Side-chain chemistry of a minibinder against glutathione S-transferase GST-6.0

A surface that mixes exposed hydrophobic side chains with charged ones poses a double problem: a binder must cover the nonpolar groups without stripping water from charges it cannot pair. This site on the bacterial glutathione S-transferase GST-6.0 was such a surface, with leucine, proline and phenylalanine lying among lysine, arginine and acidic residues.

Target sequence: MLKLHFAPNSRAQRSLWLLEELGLPYELNRMDFHPKDLKSDDHKARHPLGRIPVLDDGDISIFESGAIAEYILERHKNGGLKPAVDDPIYPEYLQWFHYCEGMVMPPVNTIVVHTLLLPPERQDETVRGQAQRLLTRALAPVNDAMEGREYILGDFSVVDTMLGHAIYMSNRLGCVTDEMTNLKAYVERLETRPAFQKAMSA

Starting 71-residue minibinder: SKYPYKELKSIKDAKDLLKAYVSEKGLQVPIDDEFGKYMYEKYKEIKSKGLSVKEAVSELLVYFIDFYLIF

Backbone model:
Amino acid sequence: MLKLHFAPNSRAQRSLWLLEELGLPYELNRMDFHPKDLKSDDHKARHPLGRIPVLDDGDISIFESGAIAEYILERHKNGGLKPAVDDPIYPEYLQWFHYCEGMVMPPVNTIVVHTLLLPPERQDETVRGQAQRLLTRALAPVNDAMEGREYILGDFSVVDTMLGHAIYMSNRLGCVTDEMTNLKAYVERLETRPAFQKAMSA
Amino acid sequence: SKYPYKELKSIKDAKDLLKAYVSEKGLQVPIDDEFGKYMYEKYKEIKSKGLSVKEAVSELLVYFIDFYLIF
Repeated sequence: MLKLHFAPNSRAQRSLWLLEELGLPYELNRMDFHPKDLKSDDHKARHPLGRIPVLDDGDISIFESGAIAEYILERHKNGGLKPAVDDPIYPEYLQWFHYCEGMVMPPVNTIVVHTLLLPPERQDETVRGQAQRLLTRALAPVNDAMEGREYILGDFSVVDTMLGHAIYMSNRLGCVTDEMTNLKAYVERLETRPAFQKAMSA
Repeated sequence: SKYPYKELKSIKDAKDLLKAYVSEKGLQVPIDDEFGKYMYEKYKEIKSKGLSVKEAVSELLVYFIDFYLIF
């Protein structure tokens, strides 16, 4: 039995979204942002920093939303939402899958910290501004690559549950510009998917 | 709505600080006695490093947000 350790407004939404797109049975463990949940001995045994998402598959606990996505597809879904290794699009799949946490999420994290989370005297306008510029620059190539496509690889794929989620969050931060018309339309398309709606409202 | 950077002398003081902070940030985080105790003990640890009261409270709030990486 798959069990997802989950909290709203987090990367755990990617994992929940994927499970829903795949129609896989799972249990959902809704955790509070509270030391009783995140810093418990049980949860620290699942994740060394007490974070989410974490996926349990019997006695296996695995963290990192990208690792969770690959694990689900390879162990439980015959690779259903990713290209085969010999598919001509496979290199582009790898590229955009890893672009999510490698290029988009670092500036997203910095912006959130310096706009929402830190107390005002710890916020740094130069650091925030640089992160905003970096995020906008990172999103532009994705906007260009999406010309003529409904989803990042053309057809809906696991990349959308990763990078698409990051782009959705970037848009909520005001960093998807009006000139990025492909990404604006893309976010609207994602918002029409029932699995997305369920995952983002959980 | 500003939260005071004053000495935390009790679990209640820690709770009051955190409640004011989450309210100002628009976060939905329940701050109960257990959470207050956890953060008060952390405040004492931070303060013991010789920081001013203002610095220690500020550092406690940084520690609090490191707890909650919203992404």

Every structure and outcome described here came from prediction, and none from measurement. Mutations always refer to the binder.

The first variant carried E34L, in helix 2, where the glutamate rested against target H34. It scored level with the start and was not retained. Leucine met the same histidine, suggesting that this contact did not need a charge.

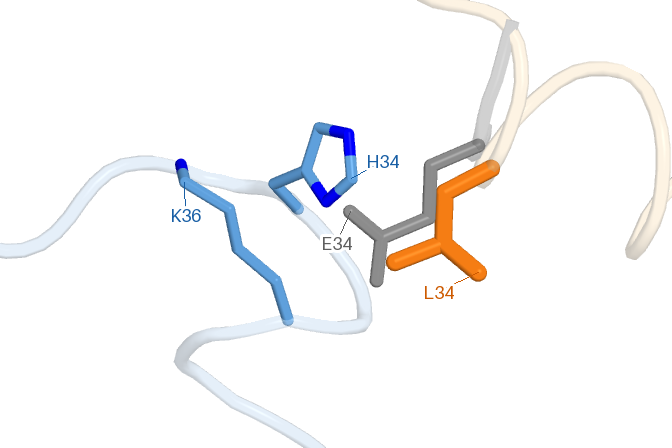
E34L beside target H34 and K36, with the old side chain gray, the new one orange and target residues blue. The close-ups each come from a single predicted structure, whose polar contacts are dashed; the discussion ignores those that don't recur across predictions.

V62A shortened a helix 3 side chain that lay against target L118 and R122. The variant scored below the start. It could not be placed reliably on the target, but the loss of two methyl groups probably left this patch poorly covered.

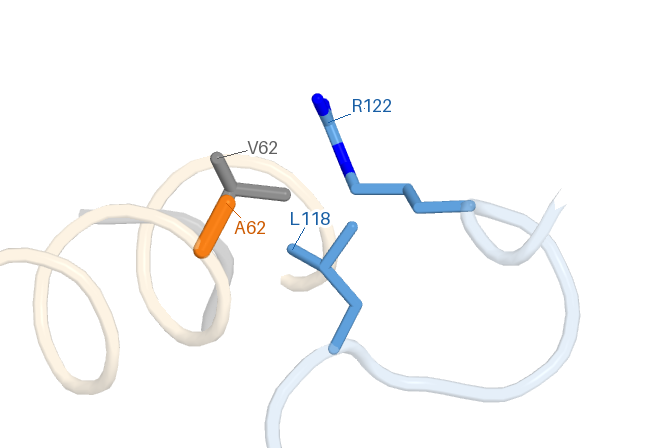
V62A with target L118 and R122.

D32E lengthened a binder loop residue hydrogen-bonded to target H34, while L69V shortened a helix 3 residue touching target R51. The pair was inferior to the start by the score. No dependable binding geometry emerged, and either mutation could have been responsible.

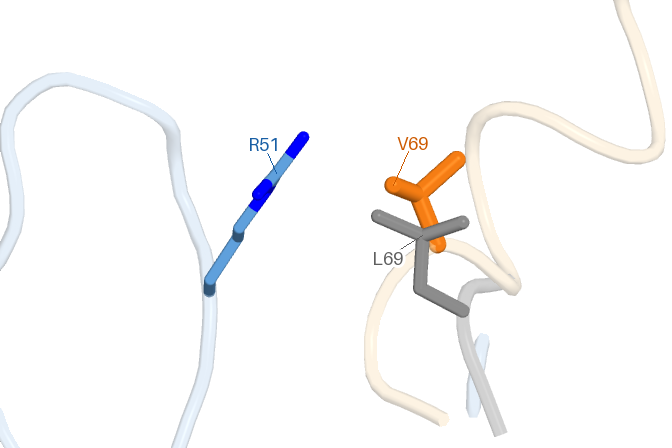
L69V beside target R51.

K25I and D32N were tried together. The helix 1 lysine lay on target L116 and hydrogen-bonded to the backbone of target L116 and L118, while the aspartate bonded to target H34. This variant scored far below the start, and its placement was uncertain. An isoleucine side chain cannot donate hydrogen bonds, a plausible cost that could not be separated from the effect of D32N.

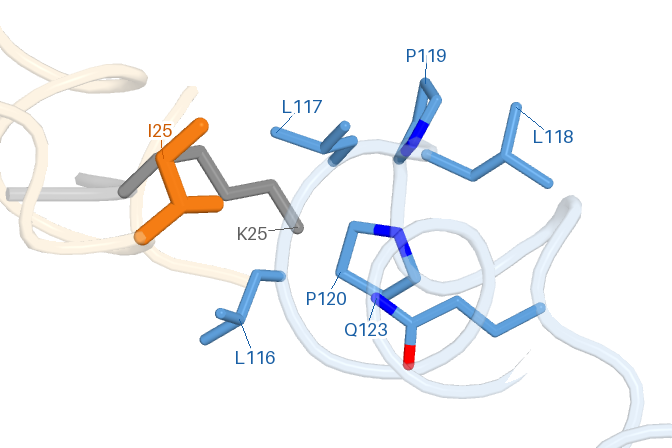
K25I near target L116 through P120.

I70V trimmed a residue in the binder's C-terminal loop that only grazed target V112 and L117. The score hardly moved, and the start was kept. Valine settled against target F33 and I52, while binder F67 left target H34 and P35, so gains and losses may have cancelled.

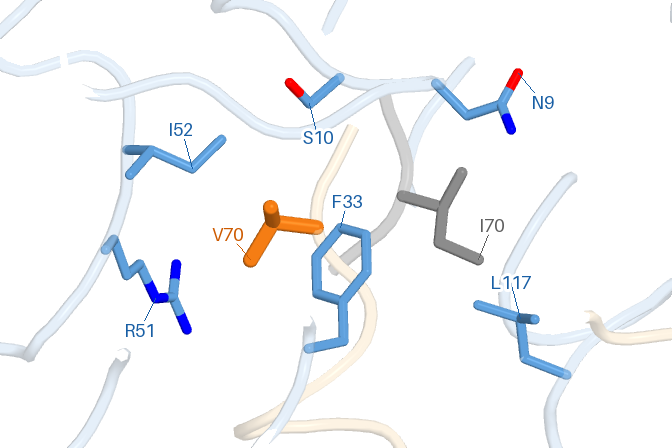
I70V among target F33, R51, I52 and L117.

K25H placed a ring where lysine had bonded to the backbone of target L116 and L118. The modelled interface neither improved nor deteriorated, and lysine stayed. Histidine kept only the bond to target L116, suggesting that the second bond was dispensable.

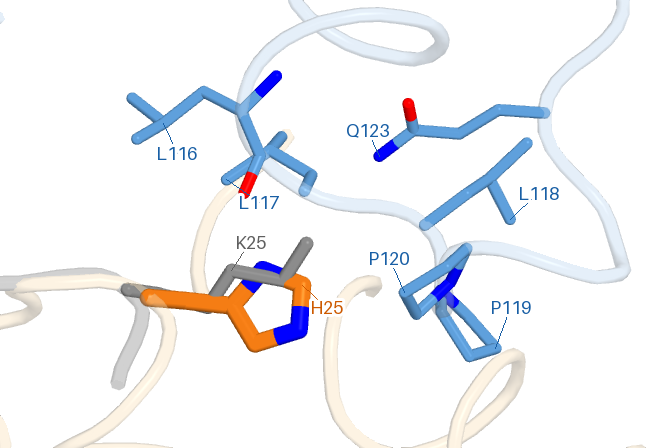
K25H alongside target L116, L117 and L118.

F71V replaced the terminal phenylalanine, which brushed target N9, S10, R11, M105, N109 and M169. The variant scored above the start and became the best design so far. Valine nestled against target F33 and I52, and its backbone hydrogen-bonded to that of I52. The smaller side chain probably let the chain end approach closely enough to pair.

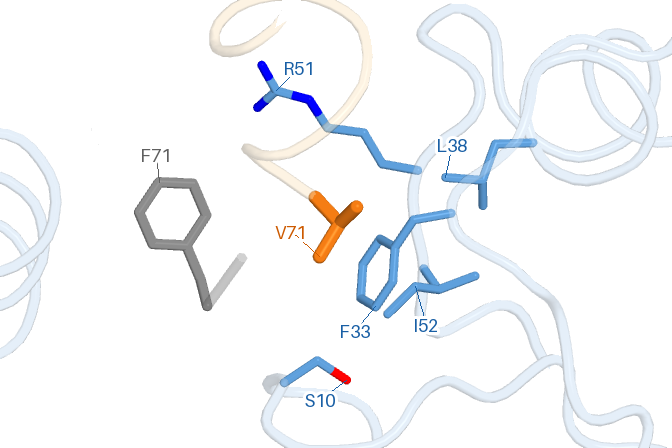
F71V near target F33 and I52, with the old binder superimposed on the new pose.

On that background, K25R changed the lysine bonded to the target backbone, and S58L replaced a helix 3 serine hydrogen-bonded to target E121 and R122. The modelled interface improved, and both were carried forward. Arginine held the backbone of target L116, leucine covered target P119, E121 and R122, and binder E55 gained a salt bridge to target R122, although binder V71 lost its packing. Burying proline and the aliphatic stems of charged residues may have outweighed serine's exposed hydrogen bonds, but neither mutation was tested alone.

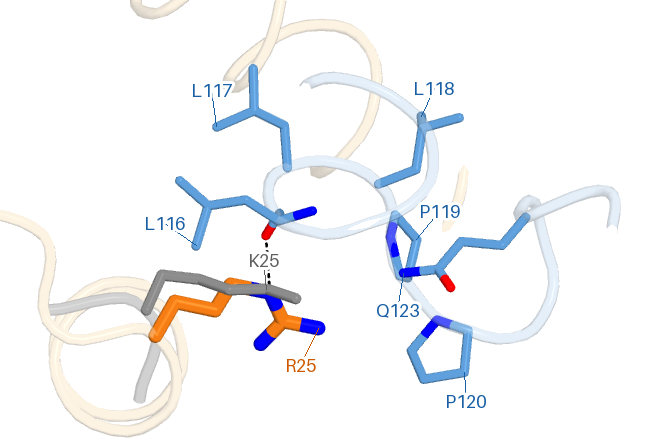
K25R facing target L116 through P120.

R25W replaced the arginine bonded to target L116, and Y68F removed the hydroxyl from a helix 3 tyrosine touching target F33 and L117. By the score, the result was greatly inferior to the best design so far. Both positions nevertheless kept their partners, and binder D66 gained salt bridges to target K39 and R51. The contacts did not explain the decline.

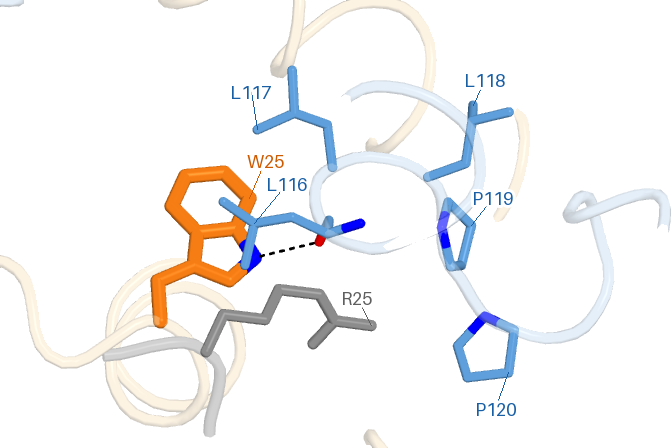
R25W with target L116, L117 and L118.

L58I moved the branch point of the side chain covering target P119, E121 and R122. It scored about even with the best design so far, which kept its leucine. Isoleucine lost target P119, but binder V62 picked it up, perhaps in compensation.

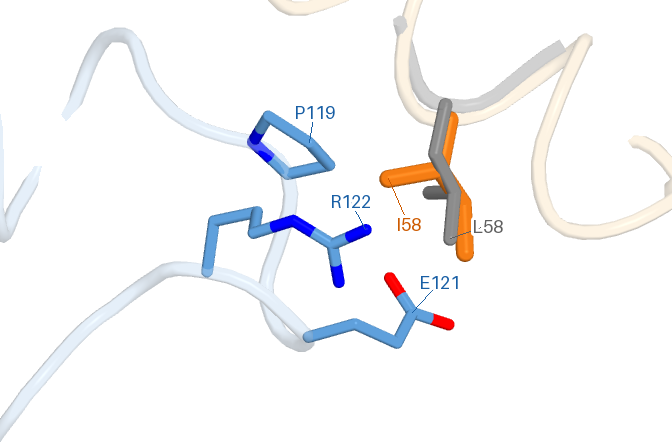
L58I beside target P119, E121 and R122.

R25L and L27H changed both the arginine bonded to target L116 and a loop leucine resting on target L116 and L117. The modelled interface deteriorated sharply. The new leucine only skimmed those residues, and histidine found no lasting partner. Losing a backbone hydrogen bond along with hydrophobic cover probably loosened this region, though each mutation's share was unknown.

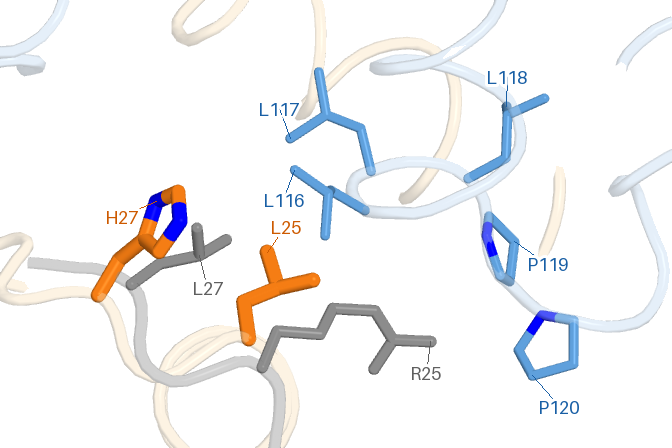
R25L and L27H near target L116 and L117.

L58R introduced a charge where leucine lay across target P119, E121 and R122. It scored far below the best design so far and gave no trustworthy arrangement of the complex. Repulsion from target R122, or a poorer fit against the proline, may have outweighed any attraction to target E121.

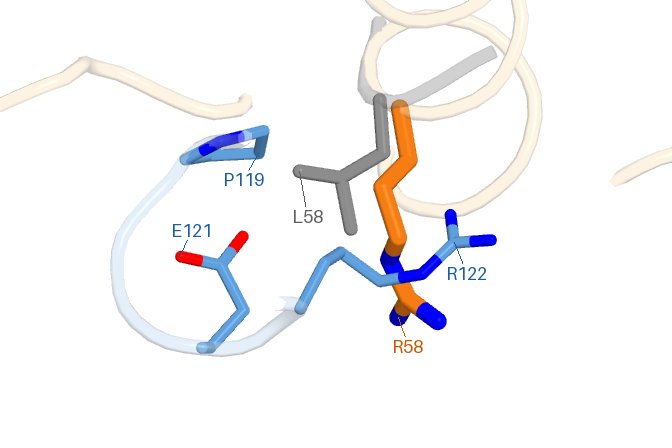
L58R with target P119, E121 and R122.

I65V removed one carbon from a helix 3 residue touching target L117. Superior by the score, this variant became the best design so far. Valine reached both target L117 and L118, while binder V62 gained target P119 and binder F67 exchanged packing against target K39 for a backbone hydrogen bond. The shorter side chain may have let the helix seat more closely.

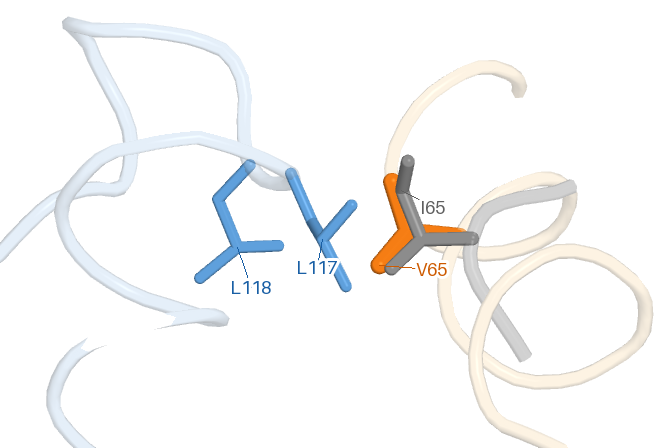
I65V next to target L117 and L118.

V29F and P30Y altered the loop after helix 1, where valine touched target F33 and proline touched target D32. The modelled interface improved, and both were retained. Phenylalanine lay on target P35, while tyrosine met target F33 and paired its backbone with that of target D32. Binder E34 formed a salt bridge with target K36, and binder D32 and F35 left target H34. Replacing proline frees a backbone NH, which may have helped along with the added aromatic surface, but the credit belonged to the pair.

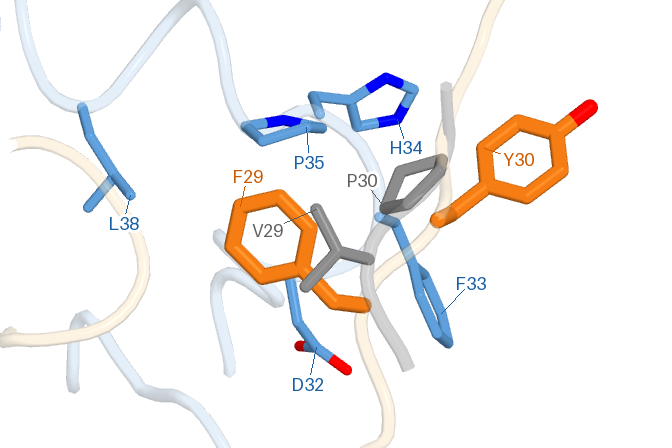
V29F and P30Y with target D32, F33, H34 and P35.

E34H replaced the glutamate now paired with target K36, and L58Y enlarged the residue on target P119, E121 and R122. The variant scored far below the best design so far, with no reliable placement. A broken salt bridge, crowding by the tyrosine ring, or both could have been the cause. The earlier tolerance of E34L predated that bridge.

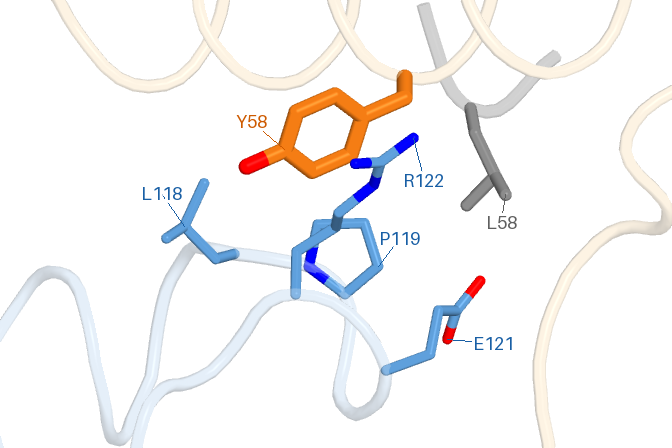
L58Y among target L118, P119, E121 and R122.

Y21I replaced a helix 1 tyrosine that hydrogen-bonded to the backbone of target L117 and leaned on target P119. The result was markedly inferior by the score to the best design so far. Isoleucine made no persistent contact, and the binder shifted, losing the backbone pairing between its Y30 and target D32. The tyrosine's reach and hydroxyl probably helped orient the whole binder.

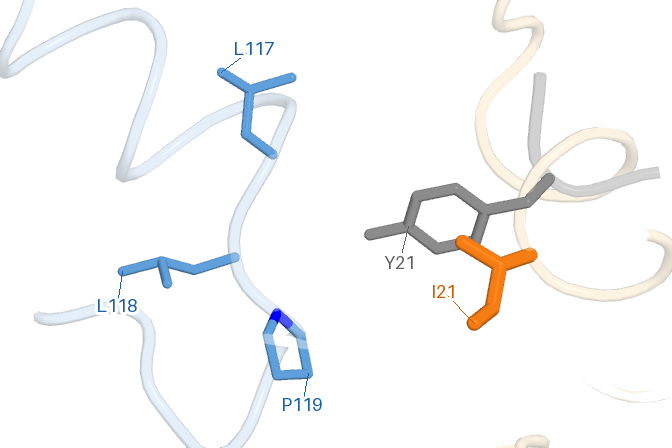
Y21I beside target L117, L118 and P119.

The best design overall combined K25R, V29F, P30Y, S58L, I65V and F71V. It scored far above the start, and its interface was predicted with confidence.

Final sequence: SKYPYKELKSIKDAKDLLKAYVSERGLQFYIDDEFGKYMYEKYKEIKSKGLSVKEAVLELLVYFVDFYLIV

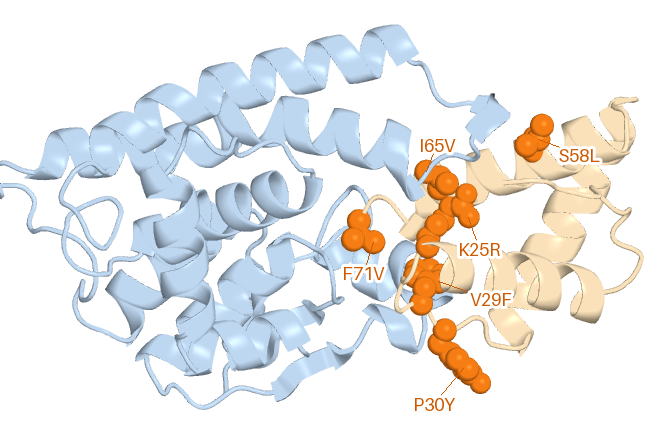
The final complex, with the target pale blue, the binder pale orange and side chains that differ from the start as orange spheres.

The predictions favored a binder that covered the target stretch from L116 to R122 with fitted aliphatic side chains: leucine or isoleucine at binder position 58, valine over alanine at 62, and valine over isoleucine at 65. Around these, binder Y21 and R25 hydrogen-bonded to the target backbone, and binder E55 and E59 paired with target R122. Elsewhere, the preferred design placed aromatic residues at positions 29 and 30 against target P35 and F33, glutamate at 34 beside target K36, and a small terminal valine against target I52.

The predictions disfavored arginine at binder position 58, isoleucine in place of Y21, and too little bulk at 62. Tyrosine at 58, histidine at 27 or 34, large hydrophobic residues at 25, and the changes at 32, 68 and 69 appeared only in lower-scoring pairs, so the case against each was less certain.